Side-chain swaps in a nanobody directed at a MacB-like periplasmic core domain

The target was a MacB-like periplasmic core domain-containing protein from candidate-phyla bacteria. Its binding site combined hydrophobic residues from helices, strands and loops with several aspartates. Nothing was measured experimentally, so all structures and binding effects are computational predictions.

Target sequence: MITRISDVSYNTVGFIHDKVIEDASTSQIGFIEGDAVLDLHKNTIGYILFGRIEDMHHDALAYIEGDILYDATHTVIAYLYSERIEDAFHNTVGYVHNQADKSMIAALIIFGFISLI

Starting nanobody: QVQLVESGGGLVQAGGSLRLSCAVSGRSLSLYSFGWFRQAPGKEREFVAGINWAIGRTYVADSAKGRFTISRDNAKNSVYLQMDSLKPEDTALYYCAAVLAAGLRNYGDESEYAYWGQGTQVTVSS

The two are predicted to dock like this:
């Protein structure tokens, strides 16, 4: 399954191709293996653990609760809907074309694989 | 949320090298991207190089490509700018800057960066 992520003008900002994270040019830039998020060299950069995004030391970076993505200090970063991404002020900033796991979208945002916020 | 302290500047002969360091303090550095900017007397501040802390991807301005390398050290919580083949035109005050990676759309746009160091002077003599 390939999920395209775009900005509000439908310019592609990235792809999720199964467990491969790709930039707008379809170059591989990261991977998700089990709970681990990896860079292009297969170094672990963090984890996705049931509603939580962690760094490589297992310290919490962000949480997902319902549609809300927020950091470890409970400041809202984004709202993640099935086909739409909003910033903390409810401005639409991008779209998810085809379905993707909300936690994977959160990880792309948090680590900066895509830059929409 | 983060504080940045630059060091490593100084006087160097053209063709020489310097390494600038940006010591980063704060939590959750994996959330951040970093940039080096410079400002020569009488000129606008300009982007030099940037790095995403977690992923390690780097971005280098055309004026610096092939000569400058940006890196980070997880153990030392530091971002480095290795400057080789220095020219008098590289003389400037060099700043380290930071912002949440999620919100950084253009590494070269200084207005996107939230945290700034005070700068370190690099002077390249001919």
């Amino acid at each position: 399954m390939i999920t395209r992520i775009s900005d509000v003008s439908y310019n592609t900002v990235g792809f999720i191709h199964d467990k491969v994270i790709e930039d707008a040019s379809t170059s591989q830039i990261g991977f998700i293996e089990g709970d681990a998020v990896l860079d292009l060299h297969k170094n672990t950069i963090g984890y996705i653990l049931f509603g939580r995004i962690e760094d490589m030391h297992h310290d919490a970076l962000a949480y997902i609760e319902g549609d809300i993505l927020y950091d470890a200090t409970h400041t809202v970063i984004a709202y993640l809907y099935s086909e739409r991404i909003e910033d903390a002020f409810h401005n639409t900033v991008g779209y998810v074309h085809n379905q993707a796991d909300k936690s994977m979208i959160a990880a792309l945002i948090i680590f900066g694989f895509i830059s929409l916020i | 949320q983060v504080q940045l302290v630059e060091s490593g500047g100084g006087l160097v002969q053209a063709g020489g090298s310097l390494r600038l360091s940006c010591a980063v303090s704060g939590r959750s550095l994996s959330l951040y991207s970093f940039g080096w900017f410079r400002q020569a007397p009488g000129k606008e501040r300009e982007f030099v190089a940037g790095i995403n802390w977690a992923i390690g991807r780097t971005y280098v301005a055309d004026s610096a490509k092939g000569r400058f390398t940006i890196s980070r050290d997880n153990a030392k919580n530091s971002v480095y700018l290795q400057m080789d083949s220095l020219k008098p035109e590289d003389t400037a005050l060099y700043y380290c800057a930071a912002v949440l990676a999620a919100g950084l759309r253009n590494y070269g746009d200084e207005s996107e960066y939230a945290y700034w160091g005070q700068g370190t002077q690099v002077t390249v003599s001919s």

Residues are numbered sequentially along each chain, without an antibody numbering scheme. Every swap was made in the nanobody, on the running best, which was initially the starting design.

1. The first mutant carried R57A in CDR2, where the arginine formed a salt bridge with target D23 and lay against target I29. Swapping in alanine was predicted to leave a far weaker binder, and it was not kept. The mutant could not be placed reliably on the target. Losing so long a side chain may have unsettled this region, although that did not establish that either contact was essential.

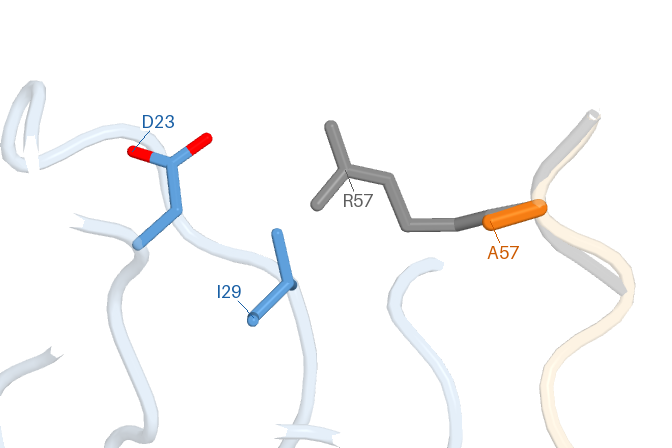
R57A laid onto the earlier design's pose near target D23 and I29, with the old side chain gray, the new one orange and target residues blue. Each close-up shows one of several predicted models, with close polar atoms joined by dashes; some don't hold up in repeat predictions, and the text doesn't count them.

2. L31F in CDR1 was combined with G103A in CDR3. The leucine rested on target L61 and I110, while the glycine grazed target I117. This variant was predicted to bind far less strongly and was dropped. No dependable binding arrangement emerged. The phenyl ring may have crowded its neighbours, but the two swaps were not separated.

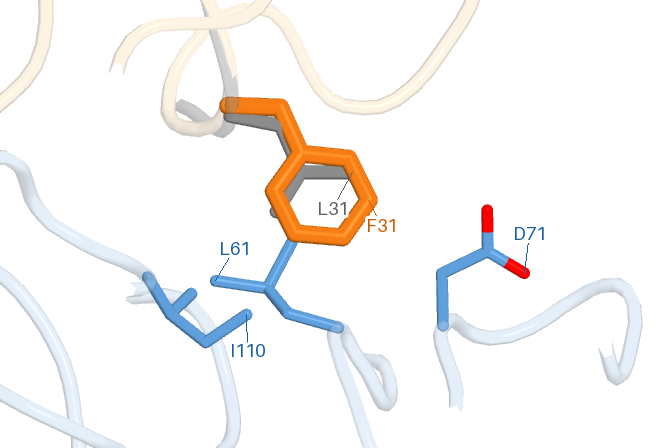
L31F with target L61, D71 and I110.

3. R57K and G103L altered the arginine paired with target D23 and the glycine beside target I117. Together they made predicted binding far weaker, leaving the running best unchanged. L103 settled against I117, but K57 only brushed D23 and lost target I29. Retaining a positive charge therefore did not preserve arginine's contacts, although either swap could have caused the decline.

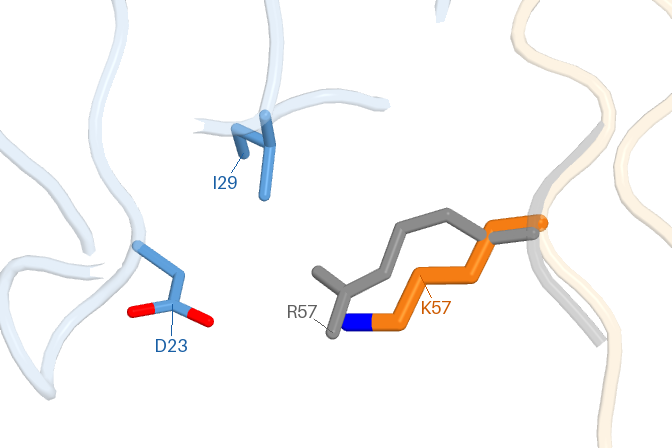
R57K with target D23 and I29.

4. S28G in CDR1 accompanied G103Y. The serine lightly touched target A60 and L61, and the glycine lightly touched target I117. As a result of these swaps, predicted affinity was gained, and the mutant became the running best. G28 made no lasting contact, whereas Y103 lay against I117. The backbone hydrogen bond between binder A102 and I117 disappeared. Covering hydrophobic surface with a ring plausibly outweighed that loss, though the glycine may also have contributed.

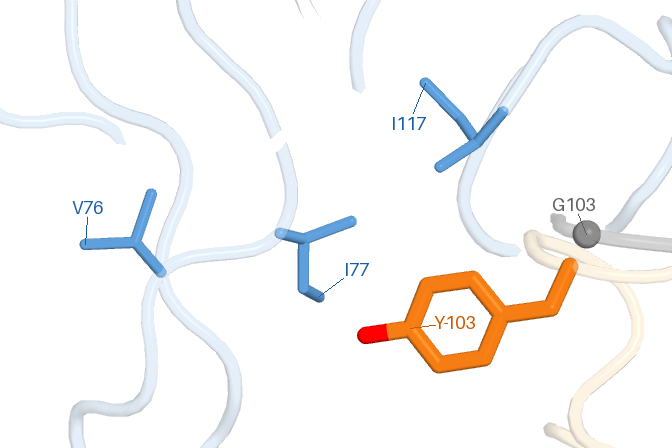
G103Y with target V76, I77 and I117.

5. A54V in CDR2 was paired with L104I in CDR3. The alanine sat against target I45, and the leucine's backbone hydrogen-bonded to target S115. Swapping in both was expected to leave a much weaker binder, so neither was retained. The complex could not be modelled with confidence. Both new side chains branch close to the backbone, which might have crowded I45 or distorted CDR3.

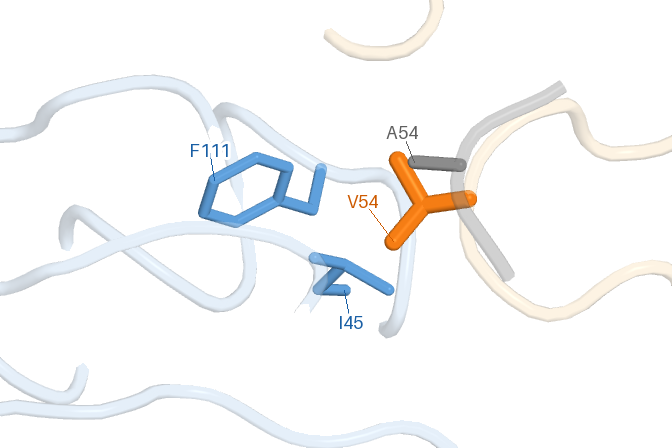
A54V laid onto the earlier design's pose near target I45 and F111.

6. L100R and R105K both changed CDR3. The leucine had no persistent target contact, while the arginine lay against target L116. The double variant was predicted to bind more strongly and became the running best. R100 formed a salt bridge with target D71, and K105 skimmed target S115, L116 and I117. The new charge pair offered a plausible explanation, but this comparison did not isolate it.

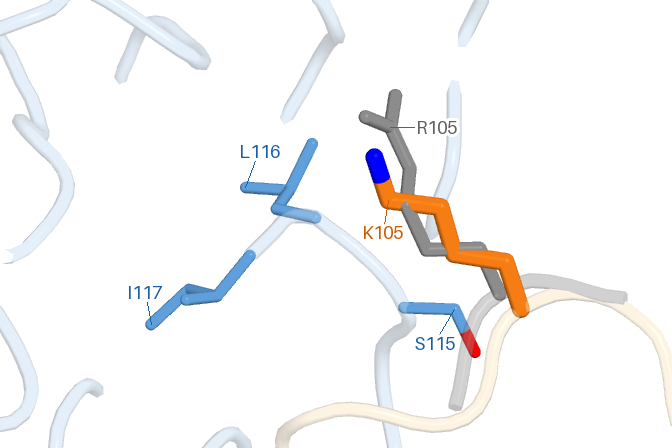
R105K with target S115, L116 and I117.

7. I55F in CDR2 came with L104N. The isoleucine rested on target F113, and the leucine's backbone bonded to target S115. The pair made modelled binding much weaker and was discarded. No reliable placement was found. The ring may have been too bulky, or asparagine may have changed the loop's preferred shape.

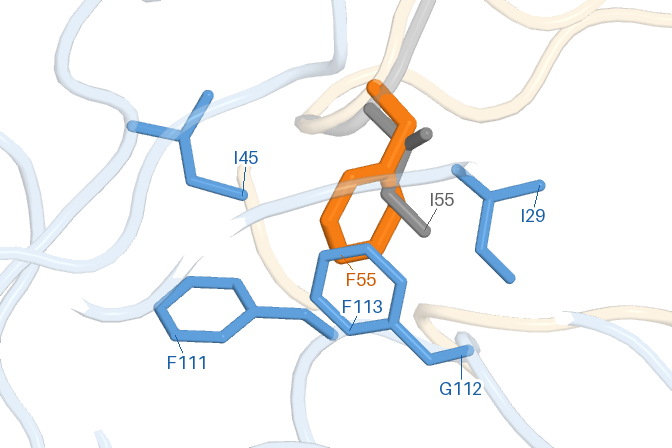
I55F laid onto the earlier design's pose near target I29, I45, F111, G112 and F113.

8. A54G removed the methyl group that nestled against target I45 and F111. As a result, predicted affinity was lost, and alanine was retained. G54 only grazed I45, and a new contact between binder S30 and target F111 did not compensate. This single swap suggested that the methyl filled a small hydrophobic space, although glycine could also have loosened CDR2.

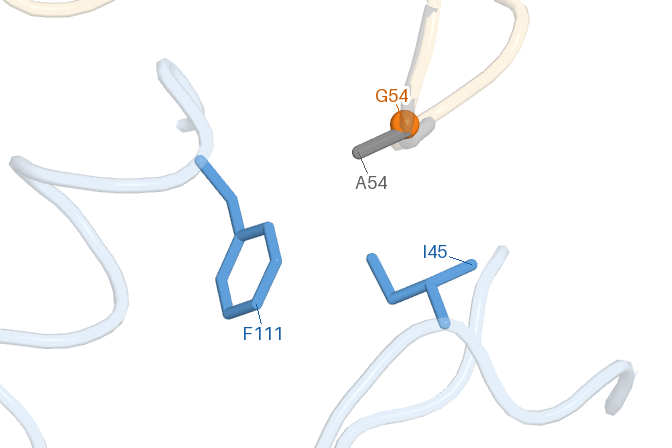
A54G with target I45 and F111.

9. Y103H and L104Q replaced the ring lying on target I117 and the residue whose backbone bonded to target S115. Swapping in these polar residues was predicted to leave a far weaker binder, and the running best stood. Both local contacts survived, but binder R57 lost its salt bridge with target D23. The change in CDR3 may have shifted the whole nanobody, although the local contacts did not explain the size of the decline.

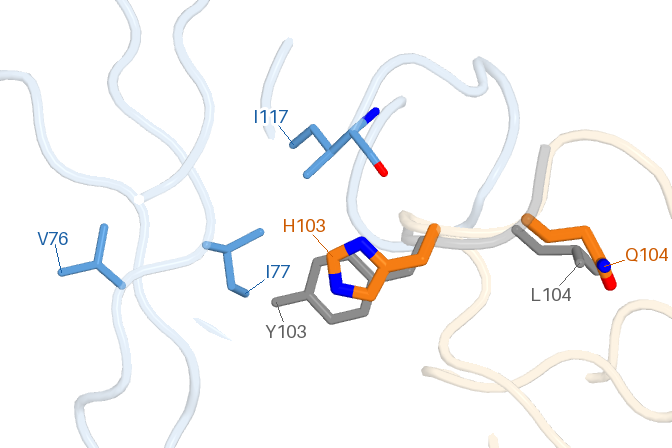
Y103H and L104Q with target V76, I77 and I117.

10. I55M and R57H changed the CDR2 residues contacting target F113 and target D23 and I29, respectively. This variant was expected to bind much less strongly and was set aside. M55 still rested on F113, whereas H57 held no consistent contact. Histidine's shorter, mostly neutral side chain could account for the lost contacts, but methionine's share in the outcome remained unknown.

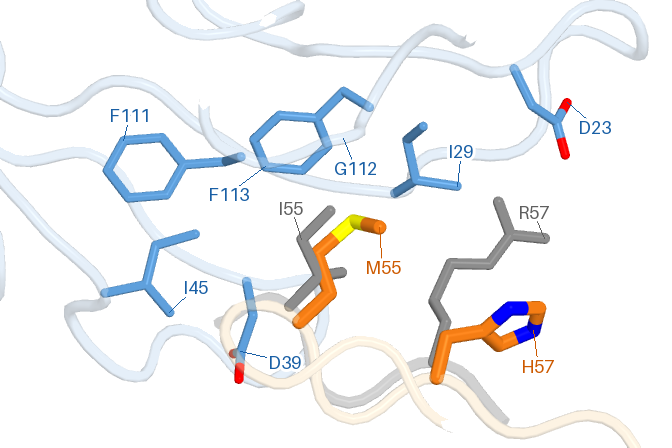
I55M and R57H with target D23, I29, D39, I45, F111, G112 and F113.

11. L31I was combined with R57E. The leucine touched target L61, while the arginine engaged target D23 and I29. The pair made predicted binding essentially no different, so the running best was kept. E57 lost both contacts, but I31 reached target I110 as well as L61, and binder R27 gained a salt bridge with target D59. These CDR1 gains may have offset the loss, implying that the D23 bridge was not indispensable.

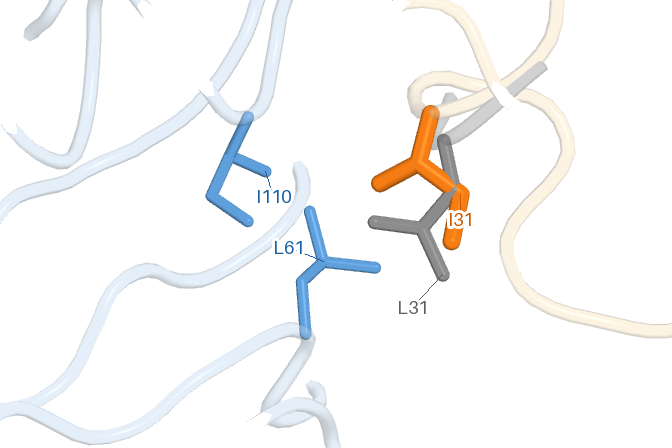
L31I with target L61 and I110.

12. R100N replaced the arginine paired with target D71. As a result of this swap, computed affinity fell, and arginine stayed. N100 made no sustained target contact, presumably because it lacked the reach and charge. This supported a contribution from R100 to the earlier gain.

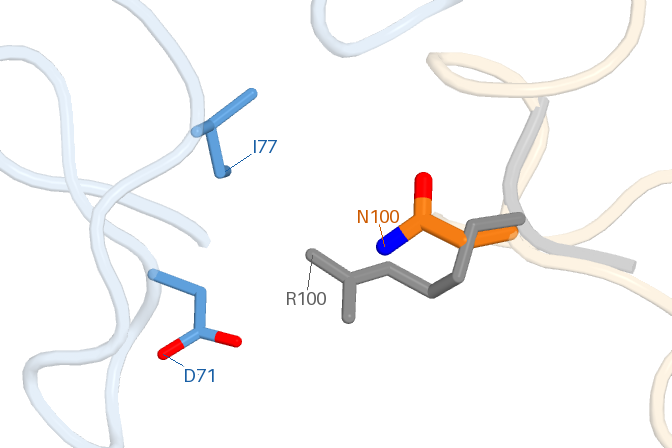
R100N with target D71 and I77.

13. L31S replaced the CDR1 leucine resting on target L61. Swapping in serine was predicted to leave a stronger binder, which became the running best. S31 still contacted L61, and binder Y103 additionally reached target I77, although binder R100 lost its salt bridge with target D71. The smaller side chain may have let the nanobody settle differently, trading a charge pair for broader hydrophobic contact.

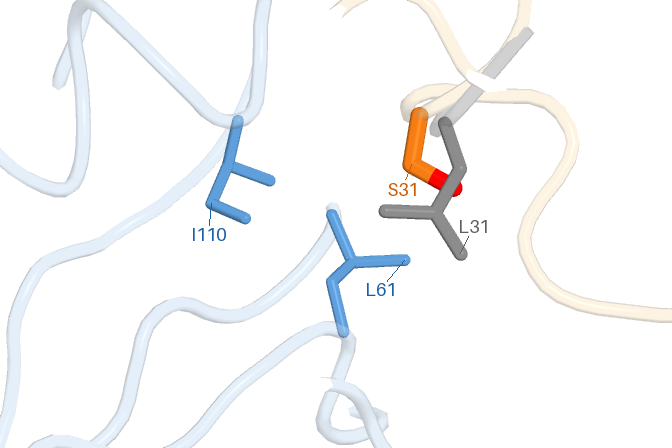
L31S with target L61 and I110.

14. Y103V replaced the ring spanning target I77 and I117. The variant was predicted to bind less strongly, so tyrosine was retained. V103 reached only I117, while binder S31 lost target L61 and binder R57 lost target I29. The salt bridge between binder R100 and target D71 returned without making up the difference. Tyrosine's length and broad face seemed to matter beyond hydrophobicity alone.

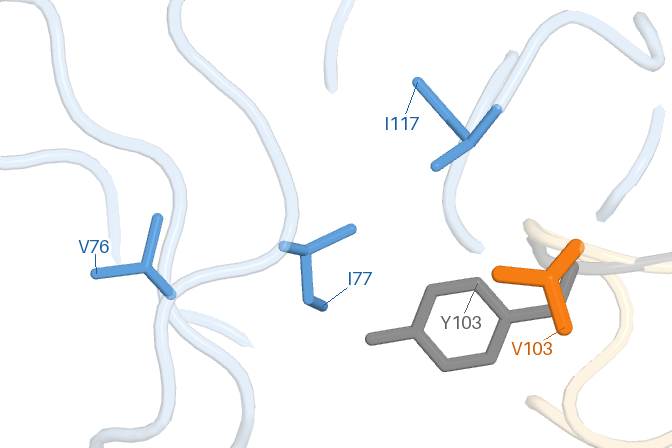
Y103V with target V76, I77 and I117.

15. S30I in CDR1 was paired with R100I. The serine brushed target I45, D55, L61 and F111, and the arginine brushed target L61 and D71. The swaps made predicted binding far weaker and were not adopted. I30 pressed against all of the serine's neighbours, but I100 had no stable contact and binder R57 lost target I29. Covering the charged D55 with a hydrophobic group may have been costly, as may removing the arginine.

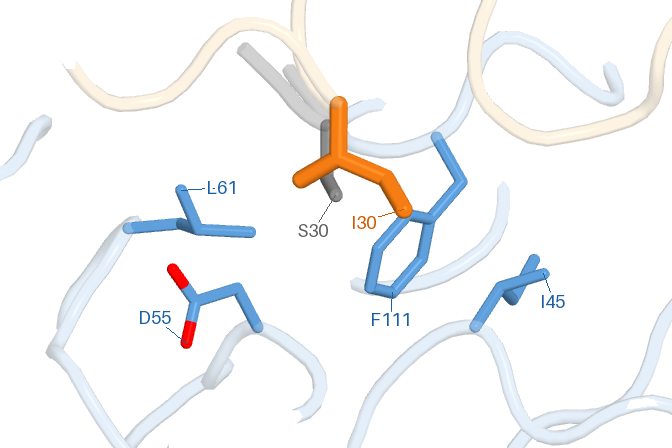
S30I with target I45, D55, L61 and F111.

The best design overall was mutant 13, carrying S28G, L31S, L100R, G103Y and R105K. Its interface was modelled confidently, and its predicted binding far exceeded that of the starting design.

Final nanobody: QVQLVESGGGLVQAGGSLRLSCAVSGRGLSSYSFGWFRQAPGKEREFVAGINWAIGRTYVADSAKGRFTISRDNAKNSVYLQMDSLKPEDTALYYCAAVRAAYLKNYGDESEYAYWGQGTQVTVSS

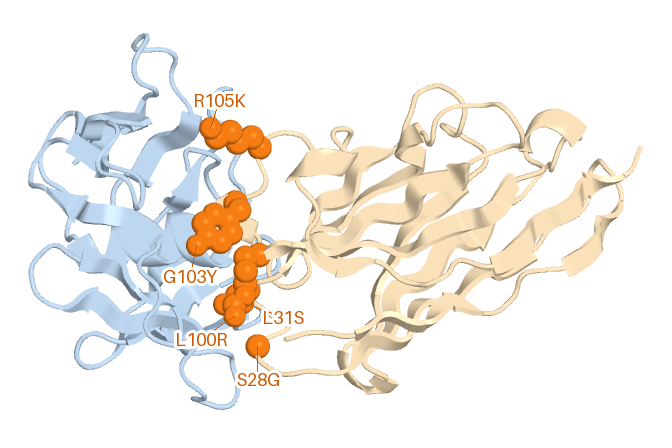
The final complex, with the target pale blue, the binder pale orange and side chains that differ from the start shown as orange spheres.

For this target, the predictions favored close-fitting hydrophobic contacts supported by hydrogen bonds to backbone atoms. In CDR3, they favored a large aromatic residue at 103 across target I77 and I117, flanked by A102 against target I109 and L104 bonding through its backbone to target S115. K105 lay along target S115 to I117. Arginine was preferred to asparagine at 100, near target D71, although its salt bridge did not persist.

In CDR2, the favored arrangement had N52 bonded to the backbone of target F111, a small methyl at 54 against target I45 and F111, and I55 against target F113. Arginine was the safest choice at 57, beside target D23 and I29, despite one tolerated charge reversal. In CDR1, a small serine at 31 was preferred to leucine against target L61.

The predictions argued most directly against R57A, A54G, R100N and Y103V. Added bulk at binder positions 30, 31, 54 or 55 and replacements of L104 also warranted caution, though these fared badly only in pairs and could not be blamed individually.